Substitutions in a minibinder against heme oxygenase

The target is a heme oxygenase from Pseudoalteromonas, or possibly one domain of it.

Target sequence: MSSITQVNYPRMSELKRTTAEVHDNLDNKIMAQSPFASKENYGDFLRFQYLLLKHVEPIYQSEQLIVFFSDLAQRNRCTDIVLDLHDIGMKTHNLEQQIDINSLTIAQAVGWLYVIEGSKLGAAMLAKEVTQLDLNAEFGARFLAGPGNGRGSQWRGFMQAVEALNLTNDEEQQLYQGAKQAFATAHQLLDVVYQ

Its site is largely helical, with greasy side chains such as Leu121, Met125, Trp155 and Met159 lying among charged ones such as Asp27, Glu129 and Arg156. The first template is a 91-residue minibinder.

Starting binder: MREERRERRFERLFREAERLVRRYRRNRGNRNSFRRFRREMERIFRELEEAGLFDPDEPPPDNPEADFLYIVYYSLFVGDPDEDDAPFLYV

A model of the two together, with the target as the first chain:
């Protein structure tokens, strides 16, 4: 164990390891669009985020998953994005494709949650990027601002809930496969917005 | 030590961490750059932990600076210590 690492999250670590390359590629693809160079570019970034969150909305409404993640409904950020787009005079993308929740095992769906909940972590680092556009947590940047000051606690709780799941070896693999599937879908939705 | 001294030390280390994150984001794609960044951040977190200003085993305090530090810590240090496996900060 490293000198500064005091908590062992083996499942979270493997999720991070197995998806690191596709995650880095997605981040680079997003940043290549210069999302913070103008309100128009920022609006396209929000449209991408909206499509992704709308796509996964059935997972966030799953009664089976709420047993393991009791705050799941509080984690949905679609409304914040709609308000942010309205503030900058833009509209959501008209595409409406939602995941078929019945096509996923519980472990696969948790892999999807890992990707979506993890994407919210970067928002804290990006919030400063939009202040030059005169945007903030109350106007245009609710999504980036997150759930107020409790973002770290929310992520910690998510990690602990994932580690607490009783998974078979097959379900462990379904977890990682679900996360890879989520990243692949995010890549496709990015292409929809940016062509 | 005095509360003012603690606050100044925290502020200095936090600003250094912010600067290093921005520098790394501008220079991504180089494994040596990532290894240097990870080492520099490891020093910063070690100093914060030794001073009682950061504890990864406790719920983070409810403020933006604590959120930032926790997110960076998770991004770099949660997992195996083999730093060659996964360069990342979320976007």
């Amino acid at each position: 164990m490293s000198s500064i690492t005091q908590v062992n999250y083996p499942r979270m670590s493997e999720l991070k390891r197995t998806t690191a390359e596709v995650h880095d590629n997605l981040d680079n693809k997003i940043m290549a669009q210069s999302p913070f160079a103008s309100k128009e570019n920022y609006g396209d970034f929000l449209r991408f985020q909206y499509l992704l969150l709308k796509h996964v909305e059935p997972i966030y409404q799953s009664e089976q998953l709420i047993v393991f993640f009791s705050d799941l409904a509080q984690r949905n950020r679609c409304t914040d994005i709609v308000l942010d787009l309205h503030d900058i005079g833009m509209k959501t993308h008209n595409l409406e494709q939602q995941i078929d929740i019945n096509s996923l095992t519980i472990a696969q769906a948790v892999g999807w949650l890992y990707v979506i909940e993890g994407s919210k972590l970067g928002a804290a680092m990006l919030a400063k990027e939009v202040t030059q556009l005169d945007l903030n947590a109350e106007f245009g940047a609710r999504f980036l601002a997150g759930p107020g000051n409790g973002r770290g606690s929310q992520w910690r709780g998510f990690m602990q809930a994932v580690e607490a799941l009783n998974l078979t070896n097959d379900e462990e693999q379904q977890l990682y496969q679900g996360a890879k599937q989520a990243f692949a879908t995010a890549h496709q939705l990015l292409d929809v917005v940016y062509q | 030590m005095r509360e003012e001294r603690r606050e100044r030390r925290f502020e200095r280390l936090f600003r250094e961490a912010e600067r290093l994150v921005r520098r790394y984001r501008r220079n991504r794609g180089n494994r040596n750059s990532f290894r240097r960044f990870r080492r520099e951040m490891e020093r910063i977190f070690r100093e914060l932990e030794e001073a009682g200003l950061f504890d990864p085993d406790e719920p983070p305090p409810d403020n933006p600076e604590a959120d930032f530090l926790y997110i960076v810590y998770y991004s770099l240090f949660v997992g195996d210590p083999d730093e060659d496996d996964a360069p990342f900060l979320y976007v």

All structures and changes in binding here come from computation, with nothing measured. Each candidate is compared with the template, the best design so far, and substitutions are always in the binder.

1. Is Phe68Met/Tyr90Gln predicted to gain affinity? Result: No, affinity is about unchanged, and the template stays. In helix 3, Met68 rests against target Met125 just as the phenylalanine does, one greasy side chain standing in for another. In the C-terminal tail, position 90 trades target His23 for Asp27.

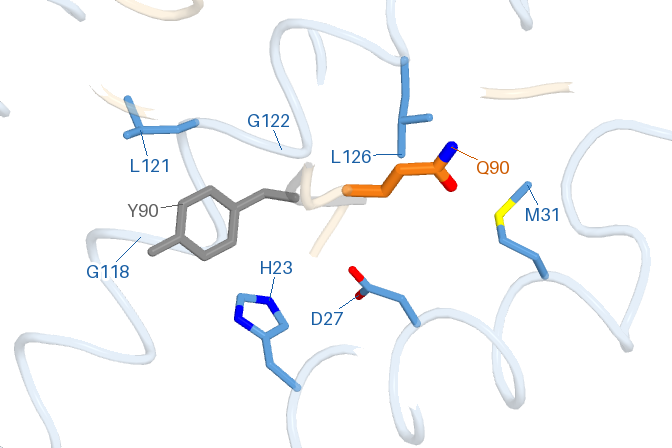
Tyr90Gln near target His23 and Asp27, with the old side chain in gray, the new one in orange and target residues in blue. Throughout, dashed lines are the polar contacts of just the one model drawn; the description keeps to bonds found in a majority of the models.

2. Assuming Ile71Val/Pro81Ser were built, would it be expected to beat the template? Result: Most likely, yes, and it becomes the template. The shorter Val71 in helix 3 keeps target Leu121 and exchanges Met125 for Arg151, while loop position 81 has no lasting contact either way. Binder Tyr74 also gains target Arg156, which Tyr70 loses. The helix may settle differently, but neither substitution is tested alone.

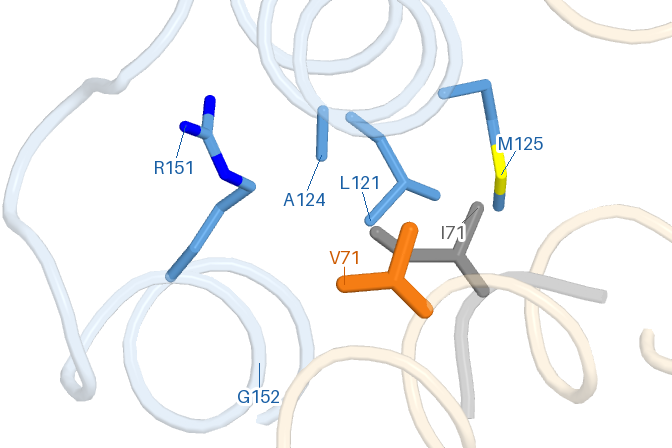
Ile71Val among target Leu121, Met125 and Arg151.

3. What is the predicted effect of Leu89Asn/Val91Trp on binding? Result: Negative, so the template stands. At the tail's tip, Trp91 reaches a hydrophobic pocket including target Leu26, Ile30, Phe48 and Phe183, well beyond valine's contacts. Asn89 hydrogen-bonds to target His23 but gives up Gly118. Binder Glu58, Pro64 and Asp67 lose contacts elsewhere, so the larger ring may fit only at a cost.

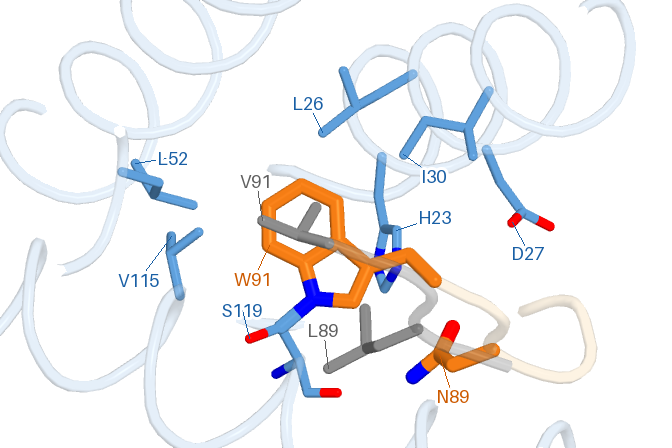
Val91Trp and Leu89Asn near target His23, Leu26, Ile30 and Leu52.

4. Does Gly29Arg/Tyr74Asp raise the computed affinity? Result: No, it stays about level, and the template is kept. Loop residue Arg29 forms salt bridges with target Asp24 and Asp27, which glycine cannot. Asp74 in helix 3 pairs with target Arg156 and still meets Trp155 and Met159, but loses Gly152. The new charge pairs may merely offset the missing ring.

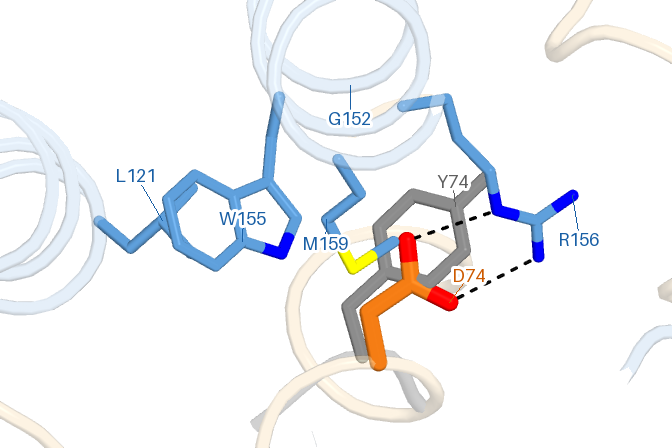
Tyr74Asp beside target Trp155, Arg156 and Met159.

5. Would Pro64Glu/Val91Phe, if made, be expected to outbind the template? Result: Most likely, yes, and both substitutions are carried forward. Glu64 in helix 3 only brushes target Asn149, which the proline leans on. Position 91 moves from target Leu26 and Ser119 to Leu126, and its backbone hydrogen bond switches from Gln49 to Asp27. An aromatic ring suits a leucine neighbor, though these contacts do not clearly explain the gain.

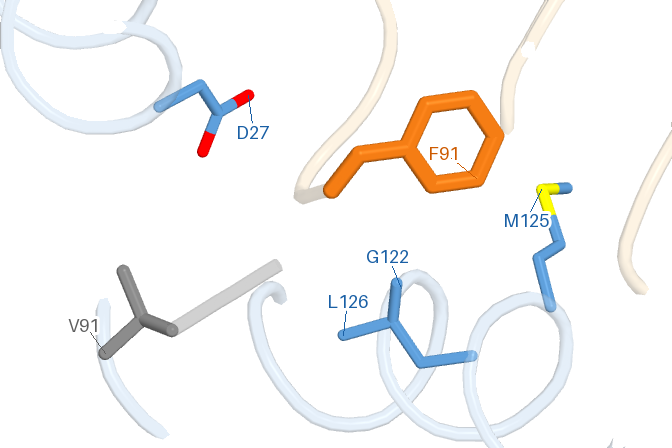
Val91Phe near target Asp27 and Leu126, with the old binder overlaid on the new pose.

6. How is Arg28Glu/Leu89Gln predicted to affect binding? Result: Negatively, and by a wide margin; the template remains. Loop residue Arg28 forms salt bridges with target Asp24 and Asp27 and hydrogen-bonds to Asn28, all of which glutamate forfeits. Gln89 sits more firmly against target His23 than the leucine. Placing an acid beside an acidic patch is a plausible cause.

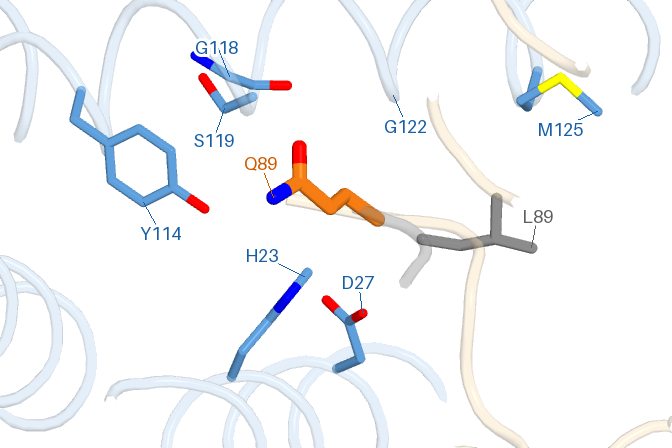
Leu89Gln near target His23 and Asp27.

7. Is Asp67Lys/Tyr90Trp a gain-of-affinity pair in the model? Result: No, affinity falls sharply, and the pair is dropped. In the template, Asp67 of helix 3 touches target Asn149 and hydrogen-bonds to the Gly152 backbone, while Tyr90 makes only glancing contacts. The candidate cannot be placed reliably, so any cause is speculative, but lysine could not accept that hydrogen bond and would lie near target Arg151.

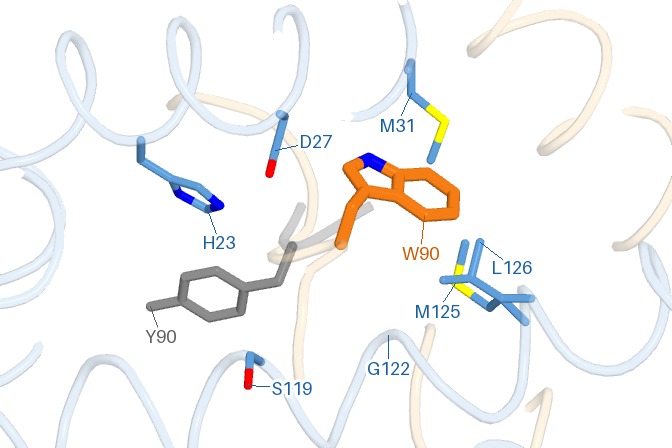
Tyr90Trp near target His23, Asp27 and Met31.

8. If Arg25Phe/Arg46Glu/Glu64Val were built, should it beat the template? Result: Probably not; it is predicted to fall short and is set aside. Phe25 in helix 1 keeps target Met125 and Leu126 but loses arginine's salt bridge with Glu129. Glu46 in helix 2 gains hydrogen bonds to target Ser2 and Ser3, and position 64 still just grazes Asn149. A nonpolar ring may be a poor neighbor for Glu129.

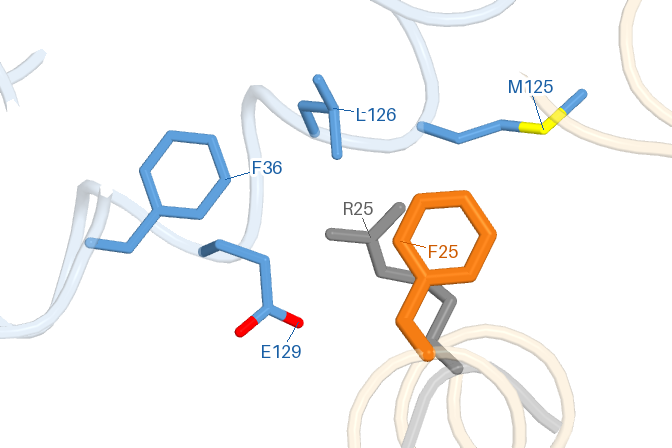
Arg25Phe beside target Met125, Leu126 and Glu129.

9. What is the modelled effect of Glu18Gln/Tyr74Trp/Asp80Asn on binding? Result: Strongly negative, leaving the template in place. Gln18 in helix 1 gives up a salt bridge with target Lys128, and loop position 80 stays marginal. Trp74 keeps target Trp155 and Met159 but loses tyrosine's contacts with Gly152 and Arg156, suggesting that the bulkier ring fits poorly.

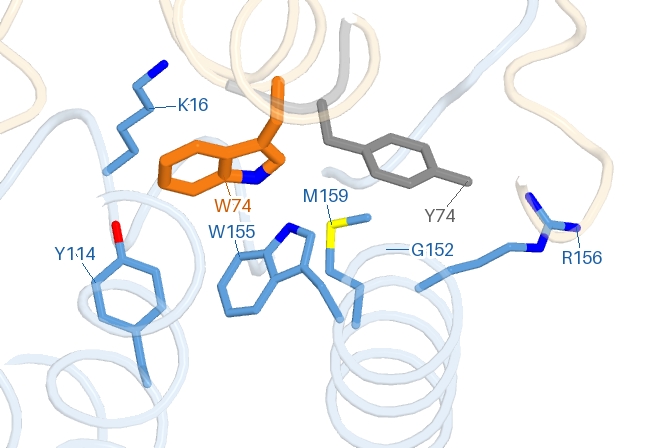
Tyr74Trp among target Gly152, Trp155, Arg156 and Met159.

10. Is Arg25Gln/Tyr90Leu predicted to improve affinity? Result: No, it is essentially unchanged, as is the template. Gln25 loses the salt bridge with target Glu129 and only skims that helix. Leu90, unlike the loosely placed tyrosine, settles against target Asp27, Met31 and Leu126. Either the changes cancel, or that salt bridge is dispensable when position 25 stays polar.

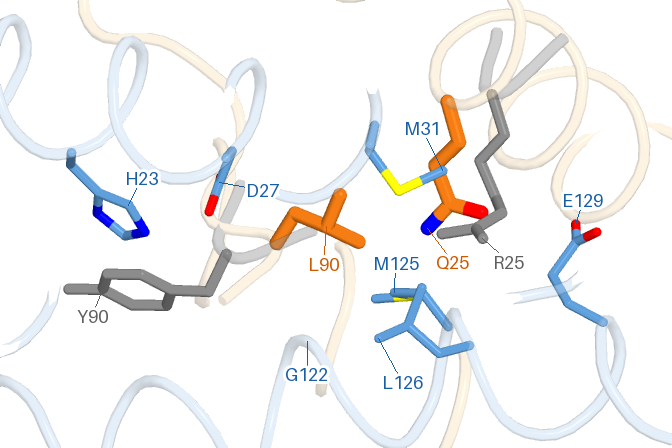
Tyr90Leu and Arg25Gln near target Asp27, Met31, Leu126 and Glu129.

11. Assuming Glu18Gln/Tyr90His were made, would it be expected to bind better than the template? Result: Probably not; they would be even, so the template holds. Gln18 lets go of target Lys128, while His90 gains a backbone hydrogen bond to target His23. Since Glu18Gln is tolerated here, the other substitutions are likelier culprits in candidate 9.

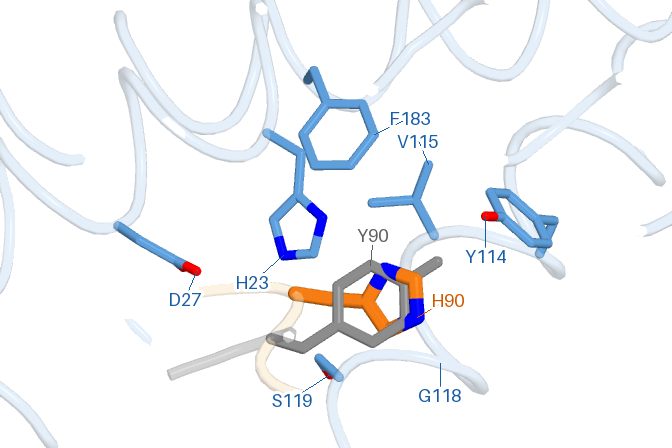
Tyr90His near target His23 and Asp27.

12. What is the predicted effect of Gly79His/Asp82Asn? Result: Negative, and neither substitution is kept. In the loop after helix 3, His79 leans on target Lys16 but loses glycine's backbone hydrogen bond to Ser13. Position 82 makes no stable contact in either form. Glycine may allow a backbone shape that histidine resists.

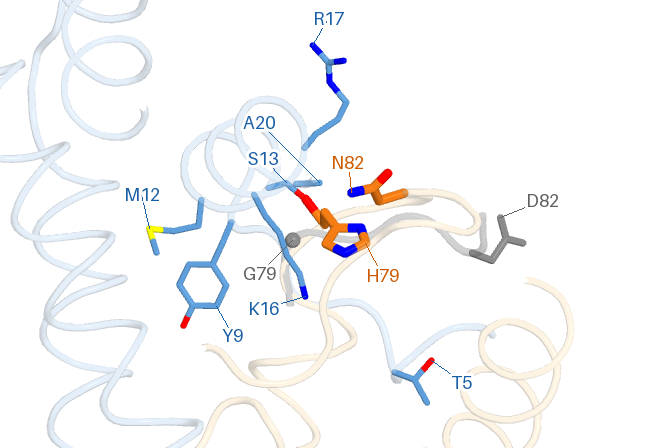
Gly79His and Asp82Asn near target Ser13 and Lys16.

13. Does Glu64Met/Leu76Lys/Ser81Arg gain affinity in the model? Result: No, affinity drops steeply, and the template stays. No trustworthy binding pose emerges. In the template, Glu64 and Leu76 only brush target Asn149 and Lys16, and Ser81 has no regular partner, so lost contacts explain little. Lys76 might repel target Lys16 or disturb helix 3.

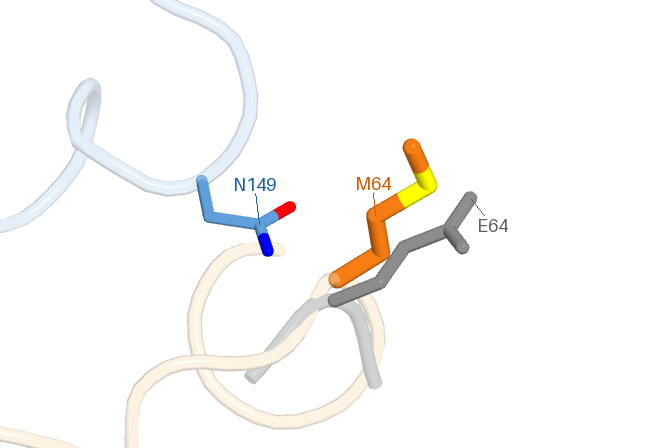
Glu64Met near target Asn149, with the candidate overlaid on the earlier design's pose.

14. Were Glu42Lys/Arg46Asn/Pro60Thr built, would it be expected to surpass the template? Result: Probably not; it would fall far short and is discarded. In helix 2, position 42 loses target Ile4 and position 46 its faint contact with Ser3. Loop residue Pro60 lies against target Gly152 and Ser153, whereas threonine merely grazes Arg156. Proline's rigid ring may help hold this loop against the target.

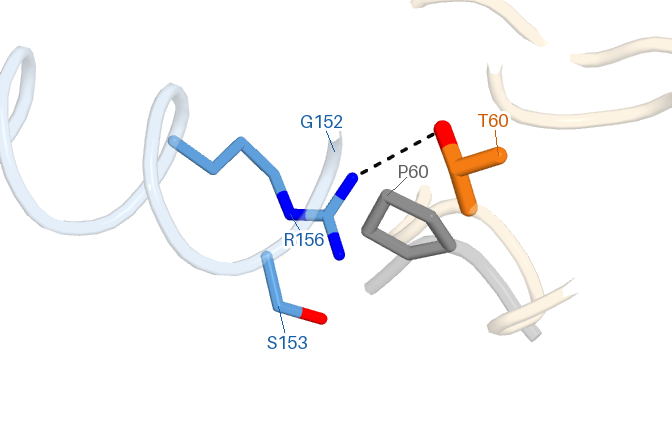
Pro60Thr near target Gly152, Ser153 and Arg156.

15. What does Glu50Ser/Phe77Tyr/Tyr90Trp do to computed binding? Result: Weakens it, so the template continues. Ser50 in helix 2 drops a faint contact with target Met1, and Trp90 sits as loosely as tyrosine. Tyr77 in helix 3 eases away from target Ile4, while binder Val78 trades Tyr9 and Met159 for Met12. The added hydroxyl may unsettle this hydrophobic corner.

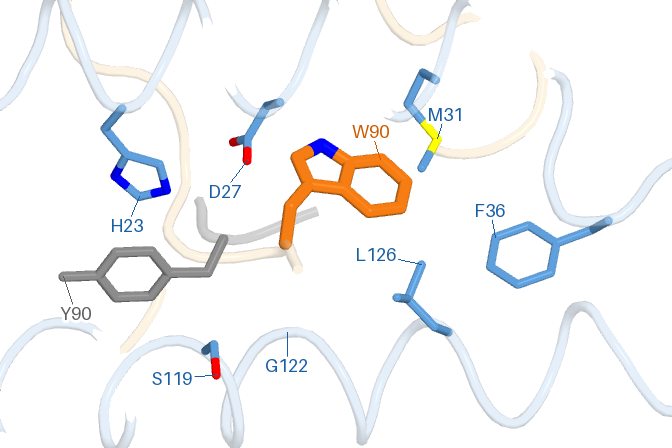
Tyr90Trp near target His23, Asp27, Ser119 and Gly122.

16. Is Pro60Lys/Leu76Ser/Leu89Ile predicted to be a gain-of-affinity set? Result: No, it greatly reduces affinity and is not adopted. Ile89 gains firmer contact with target His23 and Gly118, but Lys60 leaves Gly152 and Ser153, and Ser76 leaves Lys16. Binder Ser75 and Gly79 also lose backbone hydrogen bonds. As with candidates 13 and 14, Pro60 or Leu76 may be needed for the binder's shape.

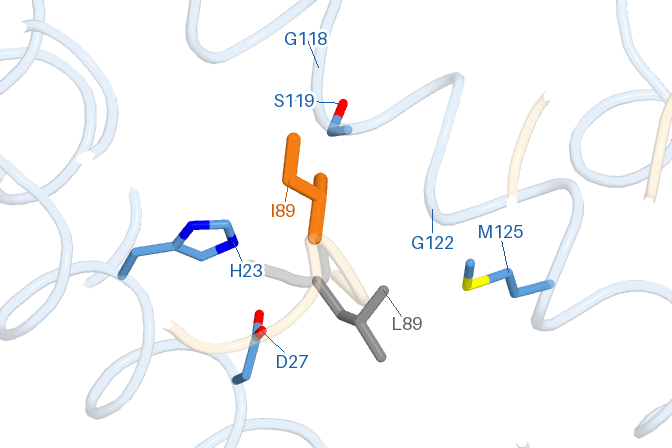
Leu89Ile near target His23 and Gly118.

17. Assuming Arg28Pro/Gly29Arg/Phe68Tyr were built, would it be expected to beat the template? Result: Most likely, yes, and it takes over as template. Pro28 surrenders the salt bridges with target Asp24 and Asp27, while Arg29 takes up the hydrogen bond to Asn28. Tyr68 rests on target Met125, where the phenylalanine only skims Lys128. Binder Arg26 also pairs with target Glu129, and Tyr74 hydrogen-bonds to Arg156. The credit cannot be divided, but Arg28 appears replaceable when the loop stays positive.

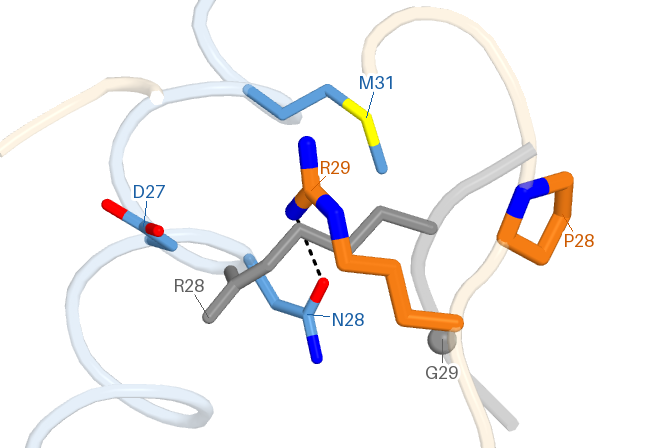
Arg28Pro and Gly29Arg near target Asp27, Asn28 and Met31, with the old binder overlaid on the new pose.

18. What is the predicted effect of Arg25Phe/Phe45Leu/Tyr68Ile? Result: Negative, and the template is retained. Phe25 keeps target Met125 but loses Leu126, the Glu129 salt bridge and a hydrogen bond to the Met125 backbone. Ile68 withdraws from target Met125, while Leu45 in helix 2 closes on Ile4. Weaker anchoring around Met125 may outweigh that gain.

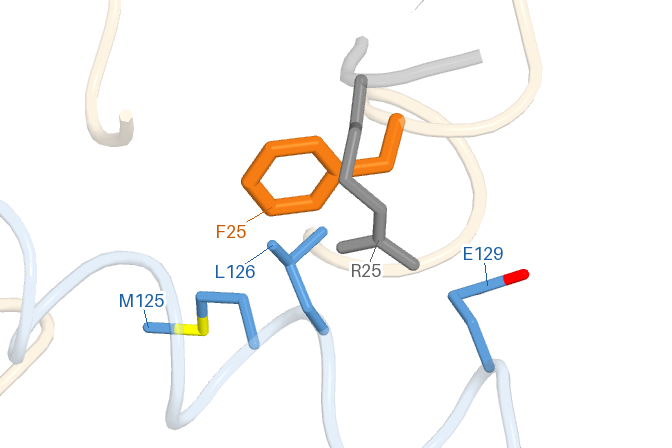
Arg25Phe near target Met125, Leu126 and Glu129.

The best design is candidate 17, which carries Arg28Pro/Gly29Arg/Pro64Glu/Phe68Tyr/Ile71Val/Pro81Ser/Val91Phe. It is predicted, with a confidently modelled interface, to bind far better than the starting binder.

Final binder: MREERRERRFERLFREAERLVRRYRRNPRNRNSFRRFRREMERIFRELEEAGLFDPDEPPPDNEEADYLYVVYYSLFVGDSDEDDAPFLYF

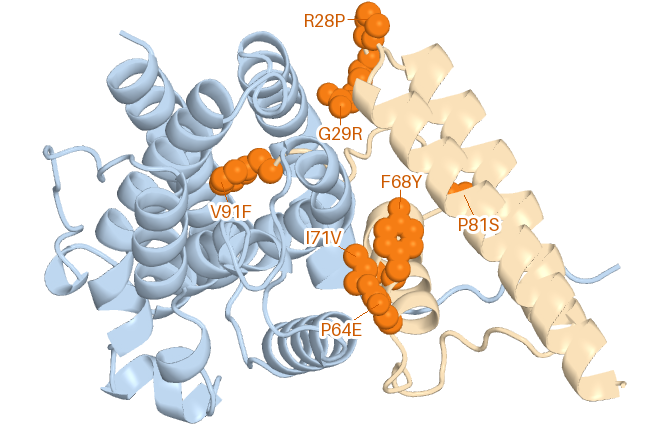
The whole final complex, with the target in pale blue, the binder in pale orange and side chains that differ from the start as orange spheres.

The predictions favor a binder whose helix 3 lays nonpolar and aromatic side chains along the site: Tyr68 on target Met125, Val71 on Leu121, Tyr74 across Trp155, Arg156 and Met159, and Phe77 on Ile4. Binder Pro60 and Asp67 hold the region around target Gly152. In the final model the tail adds more rings, with Phe88 near target Tyr114, Tyr90 against Met31 and Phe36, and Phe91 in the pocket of Leu26, Phe48 and Phe183. At the edge, the predictions favor arginine or another polar residue at binder position 25, facing target Glu129, and positive charge near target Asp24 and Asp27.

They argue against glutamate at binder position 28, lysine at 67, phenylalanine at 25, tryptophan at 74, 90 or 91, and replacing Pro60, Leu76, Gly79 or Leu89. Because every candidate combines substitutions, each of these preferences remains an inference.